Researcher: The target is a DUF3006 domain-containing protein: MVSDGTYTAVVDRFEGELAVLLLEADGETVDELVLDGEELPEAGRHVDAVLTVTLVDGETQEFAYEVDQTETRSERAQRRFDSLSQRLPTDEDGSDST

The starting binder is a nanobody: QVQLQESGGGLVQAGGSLRLSCAVSGIIVSSYKMYWYRQAPGKQRELVAIIFRNGKALYADSAKGRFTISRDNTKNTVYLQMDNLKPEDTAVYYCNAHRIFQGYWGQGTQVTVSS

Predicted starting complex, target first:
């Protein structure tokens, strides 16, 4: 079942020196990785960082910080939040309109 | 069949020590990241310690300086030495073996620390 290859991982949280990453395949979280936070590239040592991870024999071999994907996901999340905020608050119900 | 069996839990007074053992069969412990987790009543399960395949050990902040994870490859067993125990350490302690897309859990051992 474990395939060698390149996968996307997102930093979920830190637990002391430990980093917890969520491994993604096809846009879905498929596993959780716990590793020494110092193994991450310095630029990717923050919550919500997106990284590419290379797996060989079920073992992580290297990480690459994905600055563009990190920014894209952050911008997408901000747009979603802004859209929801614009829908609040409303007094449109109770009006006798057509 | 993979089995992880925790033992060594029990009742201990604050300031005391316990050594937990996780006896493993069906897999080789040095081929997996080996974890200790704990779960207190009404709380989420939390990570305590990890020993990596290369033998490096790391700890959550709650465990640093008091707990030591170790591994004996000849006995296929992982240990958690717990010193200077506090009532806050009261929980069920679980052993976990994990590799990407493959993980195994023990059934847990109760640790109760009285004041």
């Amino acid at each position: 079942m474990v395939s060698d290859g390149t996968y996307t991982a997102v930093v979920d949280r830190f637990e002391g020196e430990l980093a917890v990453l969520l491994l993604e395949a096809d846009g879905e979280t498929v596993d959780e990785l716990v590793l020494d936070g110092e193994e991450l590239p310095e630029a990717g040592r923050h919550v919500d960082a997106v990284l590419t991870v290379t797996l060989v024999d079920g073992e992580t071999q290297e990480f690459a910080y994905e600055v563009d994907q990190t920014e894209t996901r952050s911008e997408r999340a901000q747009r979603r939040f802004d859209s929801l905020s614009q829908r609040l608050p409303t007094d449109e119900d109770g009006s006798d309109s057509t | 069949q993979v089995q992880l069996q925790e033992s060594g839990g029990g009742l201990v007074q604050a300031g005391g020590s316990l050594r937990l053992s996780c006896a493993v069969s069906g897999i080789i412990v040095s081929s997996y990241k080996m974890y200790w987790y704990r779960q207190a009543p009404g709380k989420q399960r939390e990570l305590v310690a990890i020993i990596f395949r290369n033998g490096k050990a790391l700890y959550a902040d709650s465990a640093k300086g008091r707990f030591t994870i170790s591994r004996d490859n000849t006995k296929n067993t992982v240990y958690l030495q717990m010193d200077n125990l506090k009532p806050e350490d009261t929980a069920v302690y679980y052993c976990n073996a994990h590799r990407i897309f493959q993980g195994y859990w023990g059934q847990g051992t109760q640790v109760t620390v009285s004041s």

How does it sit on the target?

Modeller: The prediction gives it no reliable placement. All structures and binding changes here are computed, with none confirmed by measurement. Residues are numbered sequentially along each chain, without an antibody numbering scheme.

Researcher: The first mutant combines Y35F in the binder's CDR1 with R53L in CDR2, so there are no established contacts to go on. What is the net effect on binding?

Modeller: A predicted gain, and both mutations carry forward. The binder now settles with F35 against the target's V34 and L53 against its E59. Both sites become more hydrophobic, which may help them shed water, but this mutant cannot divide the credit.

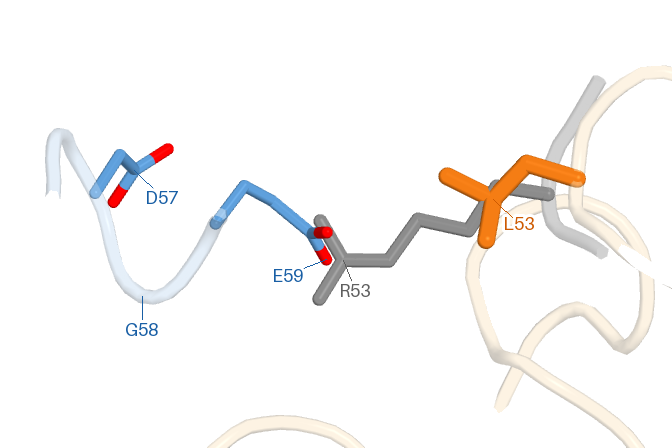
R53L beside target residues D57, G58 and E59, with the old side chain gray, the new one orange and the target's residues blue. Dashes in these pictures mark polar contacts in a single prediction; the description keeps to bonds found in a majority of the models.

Researcher: F35Y restores the hydroxyl to the ring resting on the target's V34. Does that give better affinity than the best design so far?

Modeller: No, predicted affinity is far poorer. The binder loses its defined position, so L53 alone is not enough. A hydroxyl may be costly to bury beside valine.

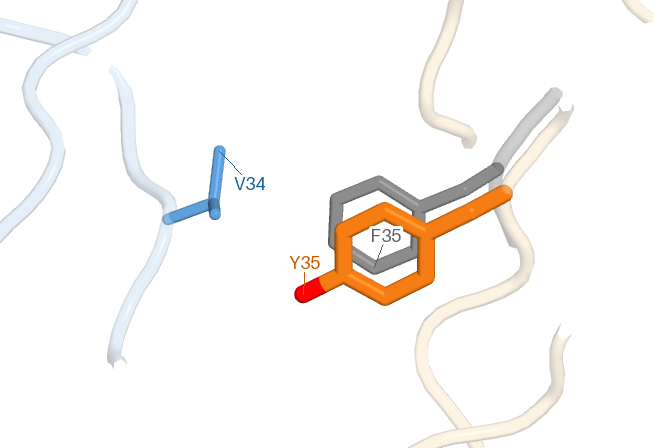
F35Y beside the target's V34.

Researcher: Next are K33F and Y59H. The binder's K33 hydrogen-bonds to the backbone of target V34, while Y59 grazes target E15 and L18. What happens to binding?

Modeller: It is predicted to become much weaker, with no clear pose. Phenylalanine cannot supply lysine's side-chain hydrogen bond, a plausible cause, though Y59H may contribute.

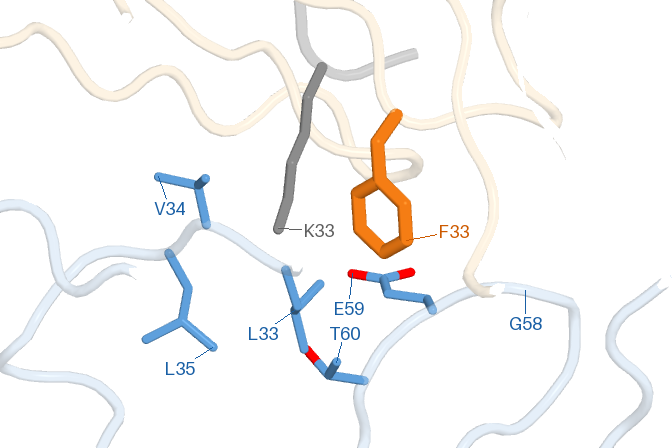
K33F near the target's L33, V34, L35 and E59.

Researcher: F35G removes the side chain covering the target's V34. Tighter, looser or the same?

Modeller: Far looser, by prediction. No dependable arrangement emerges, probably because glycine leaves a gap where the ring met the valine.

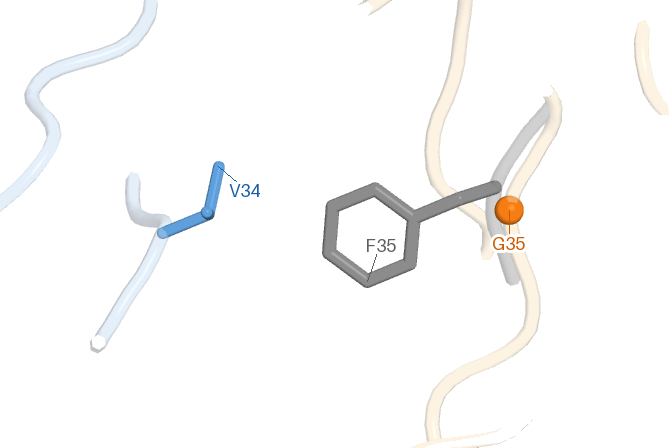
F35G beside the target's V34.

Researcher: In CDR3, H98 hydrogen-bonds to the target's D31. What is the net effect of H98R?

Modeller: A computed loss. Arginine forms a salt bridge with D31, so the contacts don't explain the result. Perhaps the cost of dehydrating and ordering its long side chain outweighs the attraction.

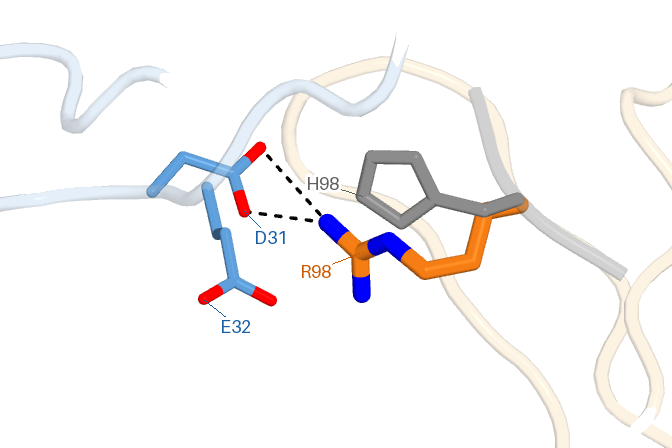
H98R near the target's D31 and E32.

Researcher: I50 in CDR2 lies against the target's L18 and V34. Does I50Y improve affinity?

Modeller: No, modelled affinity is much poorer. The binder's placement becomes uncertain. A rigid, polar-tipped ring is probably too bulky for a space that suits isoleucine.

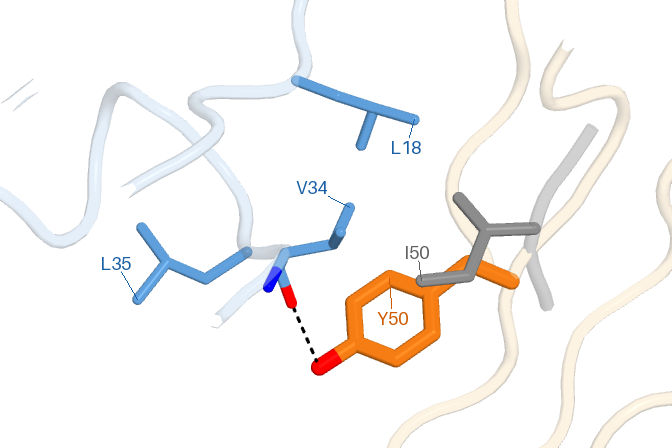
I50Y near the target's L18, V34 and L35.

Researcher: Now F52A with F101Y. F52 in CDR2 touches target L18 and L35. F101 in CDR3 touches target V2, L23, V30 and D31, and its backbone hydrogen-bonds to D31. What is the consequence?

Modeller: Binding is expected to weaken greatly. No trustworthy pose remains. Alanine strips surface from one hydrophobic patch and tyrosine brings a hydroxyl to another, so either could be responsible.

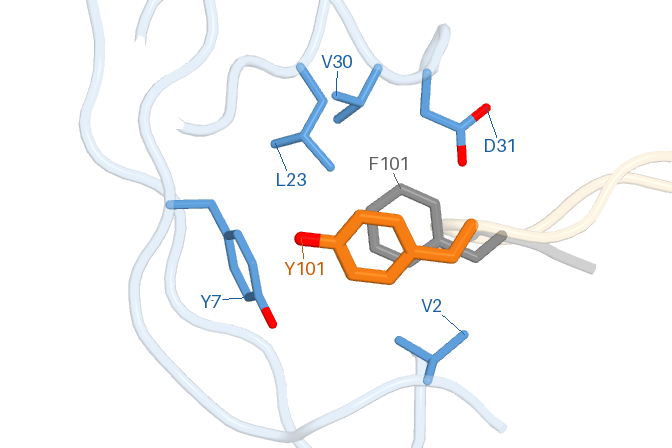
F101Y among the target's V2, Y7, L23, V30 and D31.

Researcher: F52K replaces the ring on target L18 and L35, and H98Y replaces the histidine bonded to target D31. Your verdict on the pair?

Modeller: Much looser in the prediction, without a settled position. Lysine would put a charge beside leucines, and tyrosine may be too long to reproduce histidine's bond. Their effects cannot be separated.

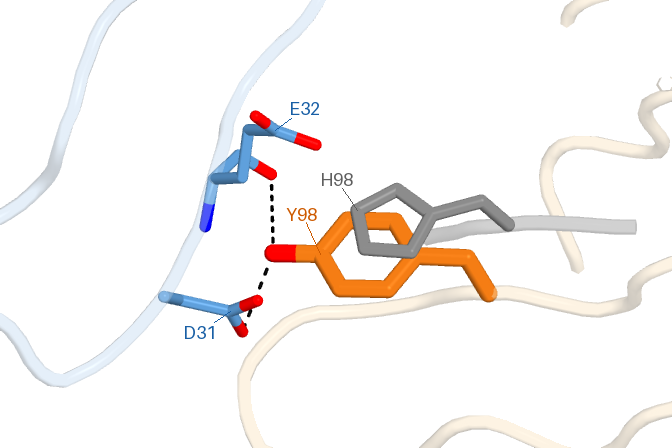
H98Y near the target's D31 and E32.

Researcher: F35S puts a small polar side chain in place of the ring on target V34. How does binding change overall?

Modeller: A net loss is predicted, though smaller than with glycine. The pose is again unresolved. Serine presumably offers too little nonpolar surface to cover the valine.

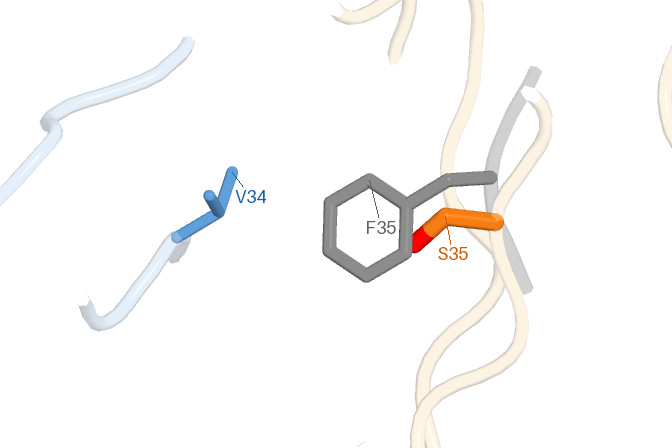
F35S beside the target's V34.

Researcher: I100 in CDR3 contacts the target's V2, L33 and L55. Does I100P raise affinity?

Modeller: Yes, predicted affinity is better, and this becomes the best design so far. P100 keeps target L33 and L55 and adds G58, while both it and the binder's F101 lose touch with V2. Proline restricts the backbone, so it may hold the loop in a suitable shape while still offering a nonpolar face.

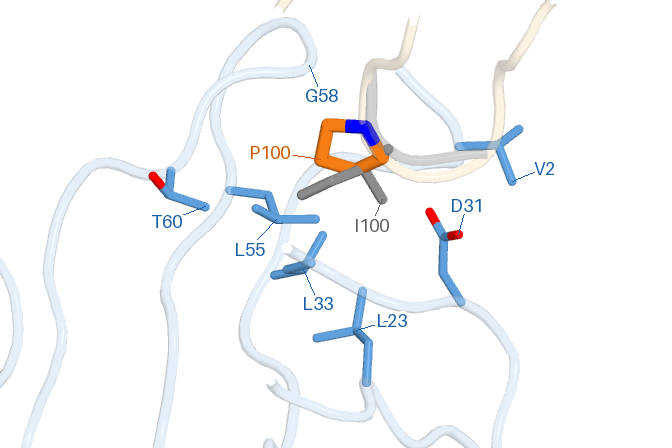
I100P near the target's V2, L33, L55 and G58.

Researcher: In that design, F52 rests on target L18, L35 and D36. What does F52W do to binding?

Modeller: It weakens computed binding. Tryptophan retains L35 and D36 and hydrogen-bonds to E39 in a target helix, but leaves L18. The larger ring may fit less comfortably, and the new bond apparently does not compensate.

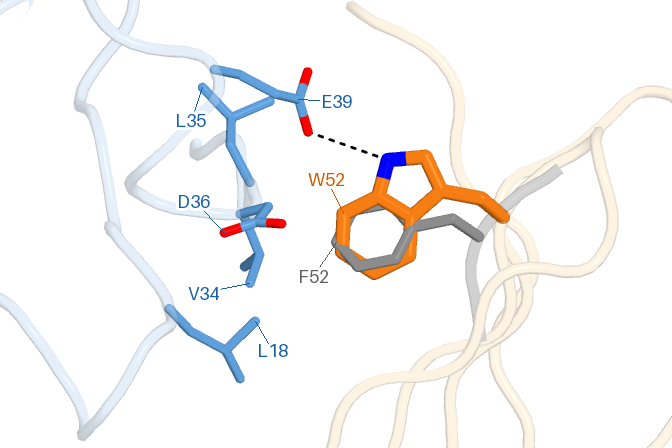
F52W near the target's L18, L35, D36 and E39.

Researcher: Next, L58G with F101M. L58 in CDR2 meets target E17, L18 and D36. F101 now meets target S3, Y7, L23, V30, D31 and L55, with its backbone bond to D31. Tighter, looser or unchanged?

Modeller: Tighter, as modelled, and both mutations are kept. G58 only brushes target L18, and the binder's framework residue L47 loses contact with that leucine. M101 gives up target S3 and L55, picks up V2 and preserves the rest, including the backbone bond. Flexible methionine may conform better to the patch, or glycine may relieve crowding. This mutant cannot tell us which.

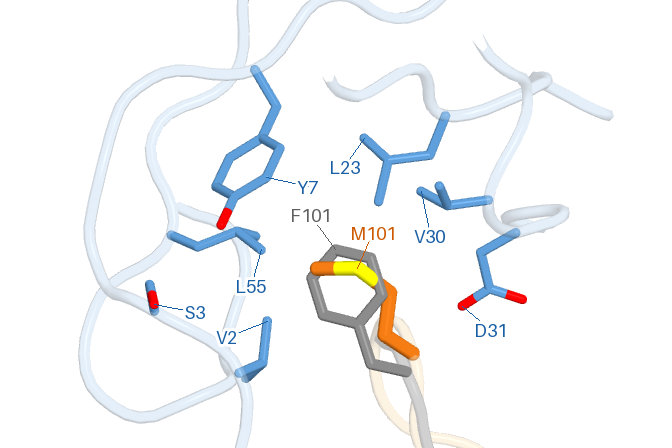
F101M among the target's V2, Y7, L23, V30, D31 and L55.

Researcher: F35N and F52R replace the ring on target V34 and the ring on target L18, L35 and D36. What is their net effect?

Modeller: A large predicted loss, leaving no convincing pose. Both put polar groups against largely hydrophobic surface, which probably costs more than arginine could recover from nearby acidic residues.

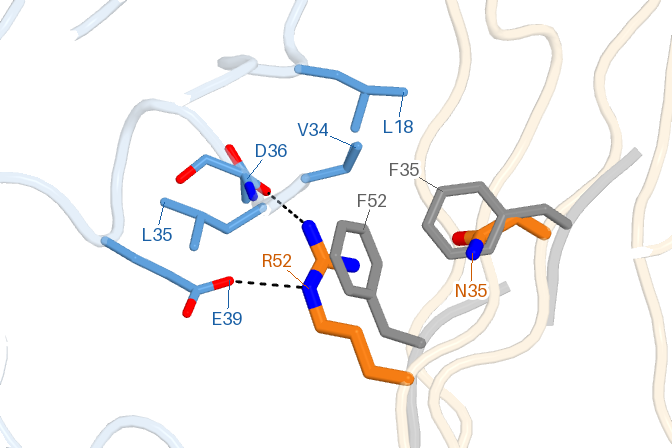
F35N and F52R near the target's L18, V34, L35 and D36.

Researcher: F52W comes up again, now with G58 and M101 in the binder. F52 still touches target L18, L35 and D36. Is affinity better?

Modeller: No, it is predicted to be far poorer. Yet tryptophan retains all those partners, and the binder's L47 gains contact with target V34. The contacts don't account for the drop, and losing L18 cannot explain both tryptophan results. Excess bulk remains a possibility.

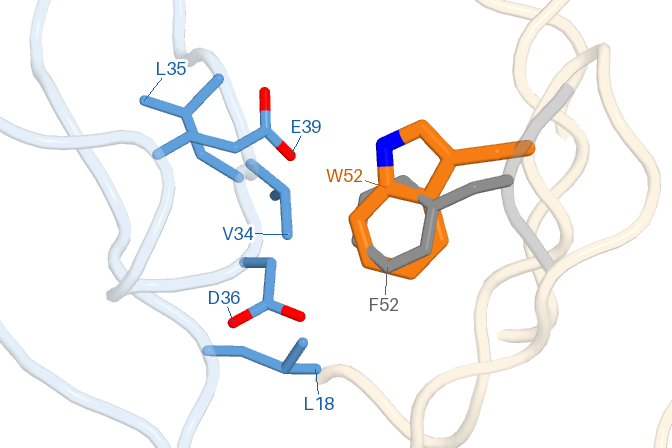
F52W beside the target's L18, V34, L35 and D36.

Researcher: Take I50M with Y59N. I50 sits on target L18 and V34, and Y59 skims target E15 and L18. What follows for binding?

Modeller: Weaker binding is expected. M50 keeps L18 but loses V34, while N59 makes the same faint contacts as tyrosine. The binder's D61 gains a hydrogen bond to the backbone of target G16. Unbranched methionine may fill the space less well, though it is not tested alone.

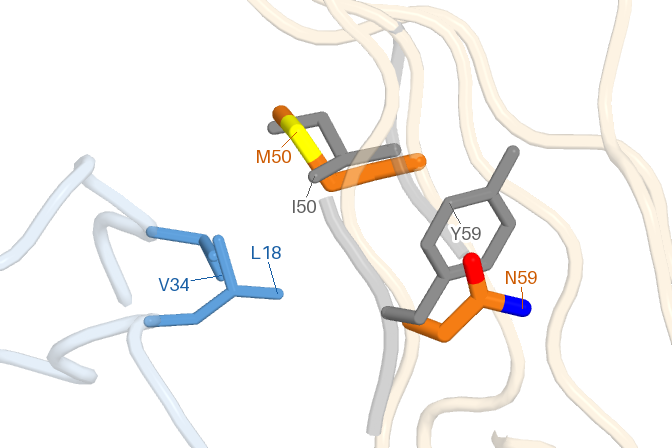
I50M and Y59N, with the target's L18 and V34.

Researcher: Now F35Y with M101F. F35 covers target V34, and M101 touches target V2, Y7, L23, V30 and D31, bonding to D31 through its backbone. What is the verdict?

Modeller: Looser, according to the prediction. Y35 does reach V34 here, so tyrosine can fit, although its hydroxyl may still carry a penalty. F101 keeps methionine's contacts except V2. Since F35Y was already unfavorable alone, this does not prove that methionine beats phenylalanine at 101.

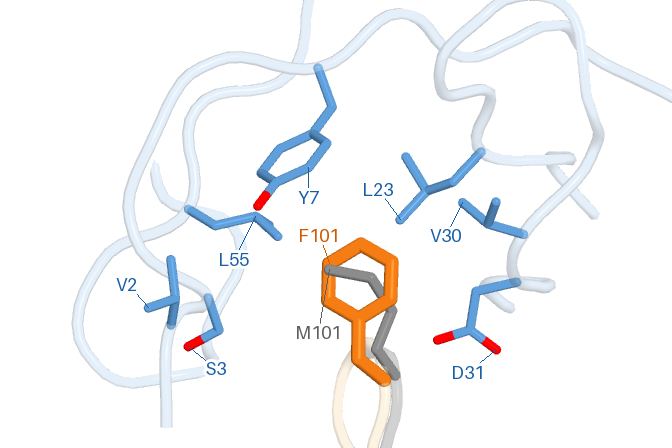
M101F among the target's V2, Y7, L23, V30 and D31.

Researcher: A57 in CDR2 has no consistent contact with the target. What is the net effect of A57P?

Modeller: Essentially none is predicted, and the mutation is not kept. Proline makes no lasting contact either, and the backbone seems to tolerate it.

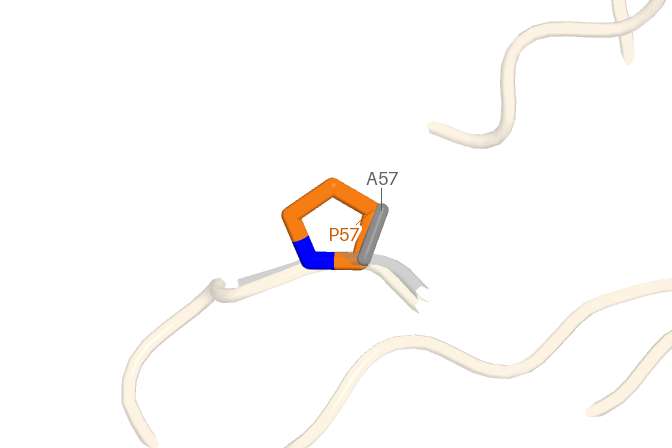
A57P, with no target residue close enough to be drawn.

Researcher: Which design is best overall?

Modeller: The one carrying Y35F, R53L, L58G, I100P and F101M. Its predicted binding is far better than the starting design's, and its interface is modelled with confidence.

Its sequence is: QVQLQESGGGLVQAGGSLRLSCAVSGIIVSSYKMFWYRQAPGKQRELVAIIFLNGKAGYADSAKGRFTISRDNTKNTVYLQMDNLKPEDTAVYYCNAHRPMQGYWGQGTQVTVSS

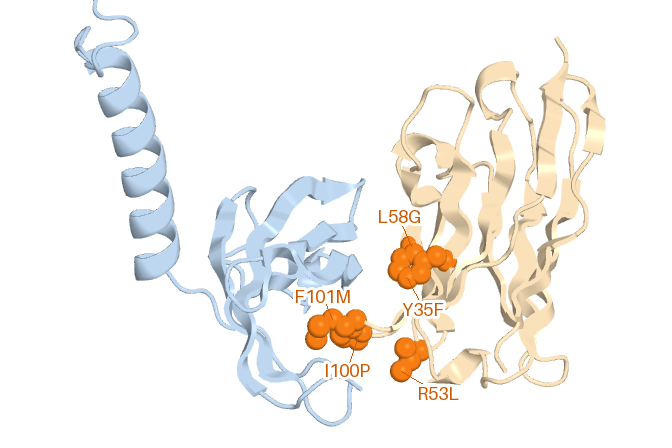
The whole final complex, with the target pale blue, the binder pale orange and side chains that differ from the start shown as orange spheres.

Researcher: So what does this target want from a binder?

Modeller: The predictions favor well-fitted nonpolar side chains along and beside the target strand running from V30 to D36. The binder's F35 covers target V34, I50 bridges L18 and V34, and F52 lies on L18, L35 and D36. In CDR3, they favor proline at 100 against target L33 and L55. A hydrophobic residue at 101, methionine in the best design, covers target V2, Y7, L23 and V30.

Hydrogen bonds accompany that packing: the binder's K33 to the backbone of target V34, and both H98 and the backbone of M101 to target D31. At the edges, the binder's L47 touches target E15 and Q102 touches target M1. L53 and G58 of the binder arrived in paired mutations and are not among the main final contacts, so their individual value is unknown.

The predictions argue against small or polar replacements at binder position 35, even tyrosine, and against extra bulk at 50 or 52. Mutants that shrink or charge position 52, or replace K33, also fare poorly, though always alongside another mutation. A new polar contact is no guarantee on this acidic target: R98 gains a salt bridge and W52 can gain a hydrogen bond, yet both lower predicted affinity.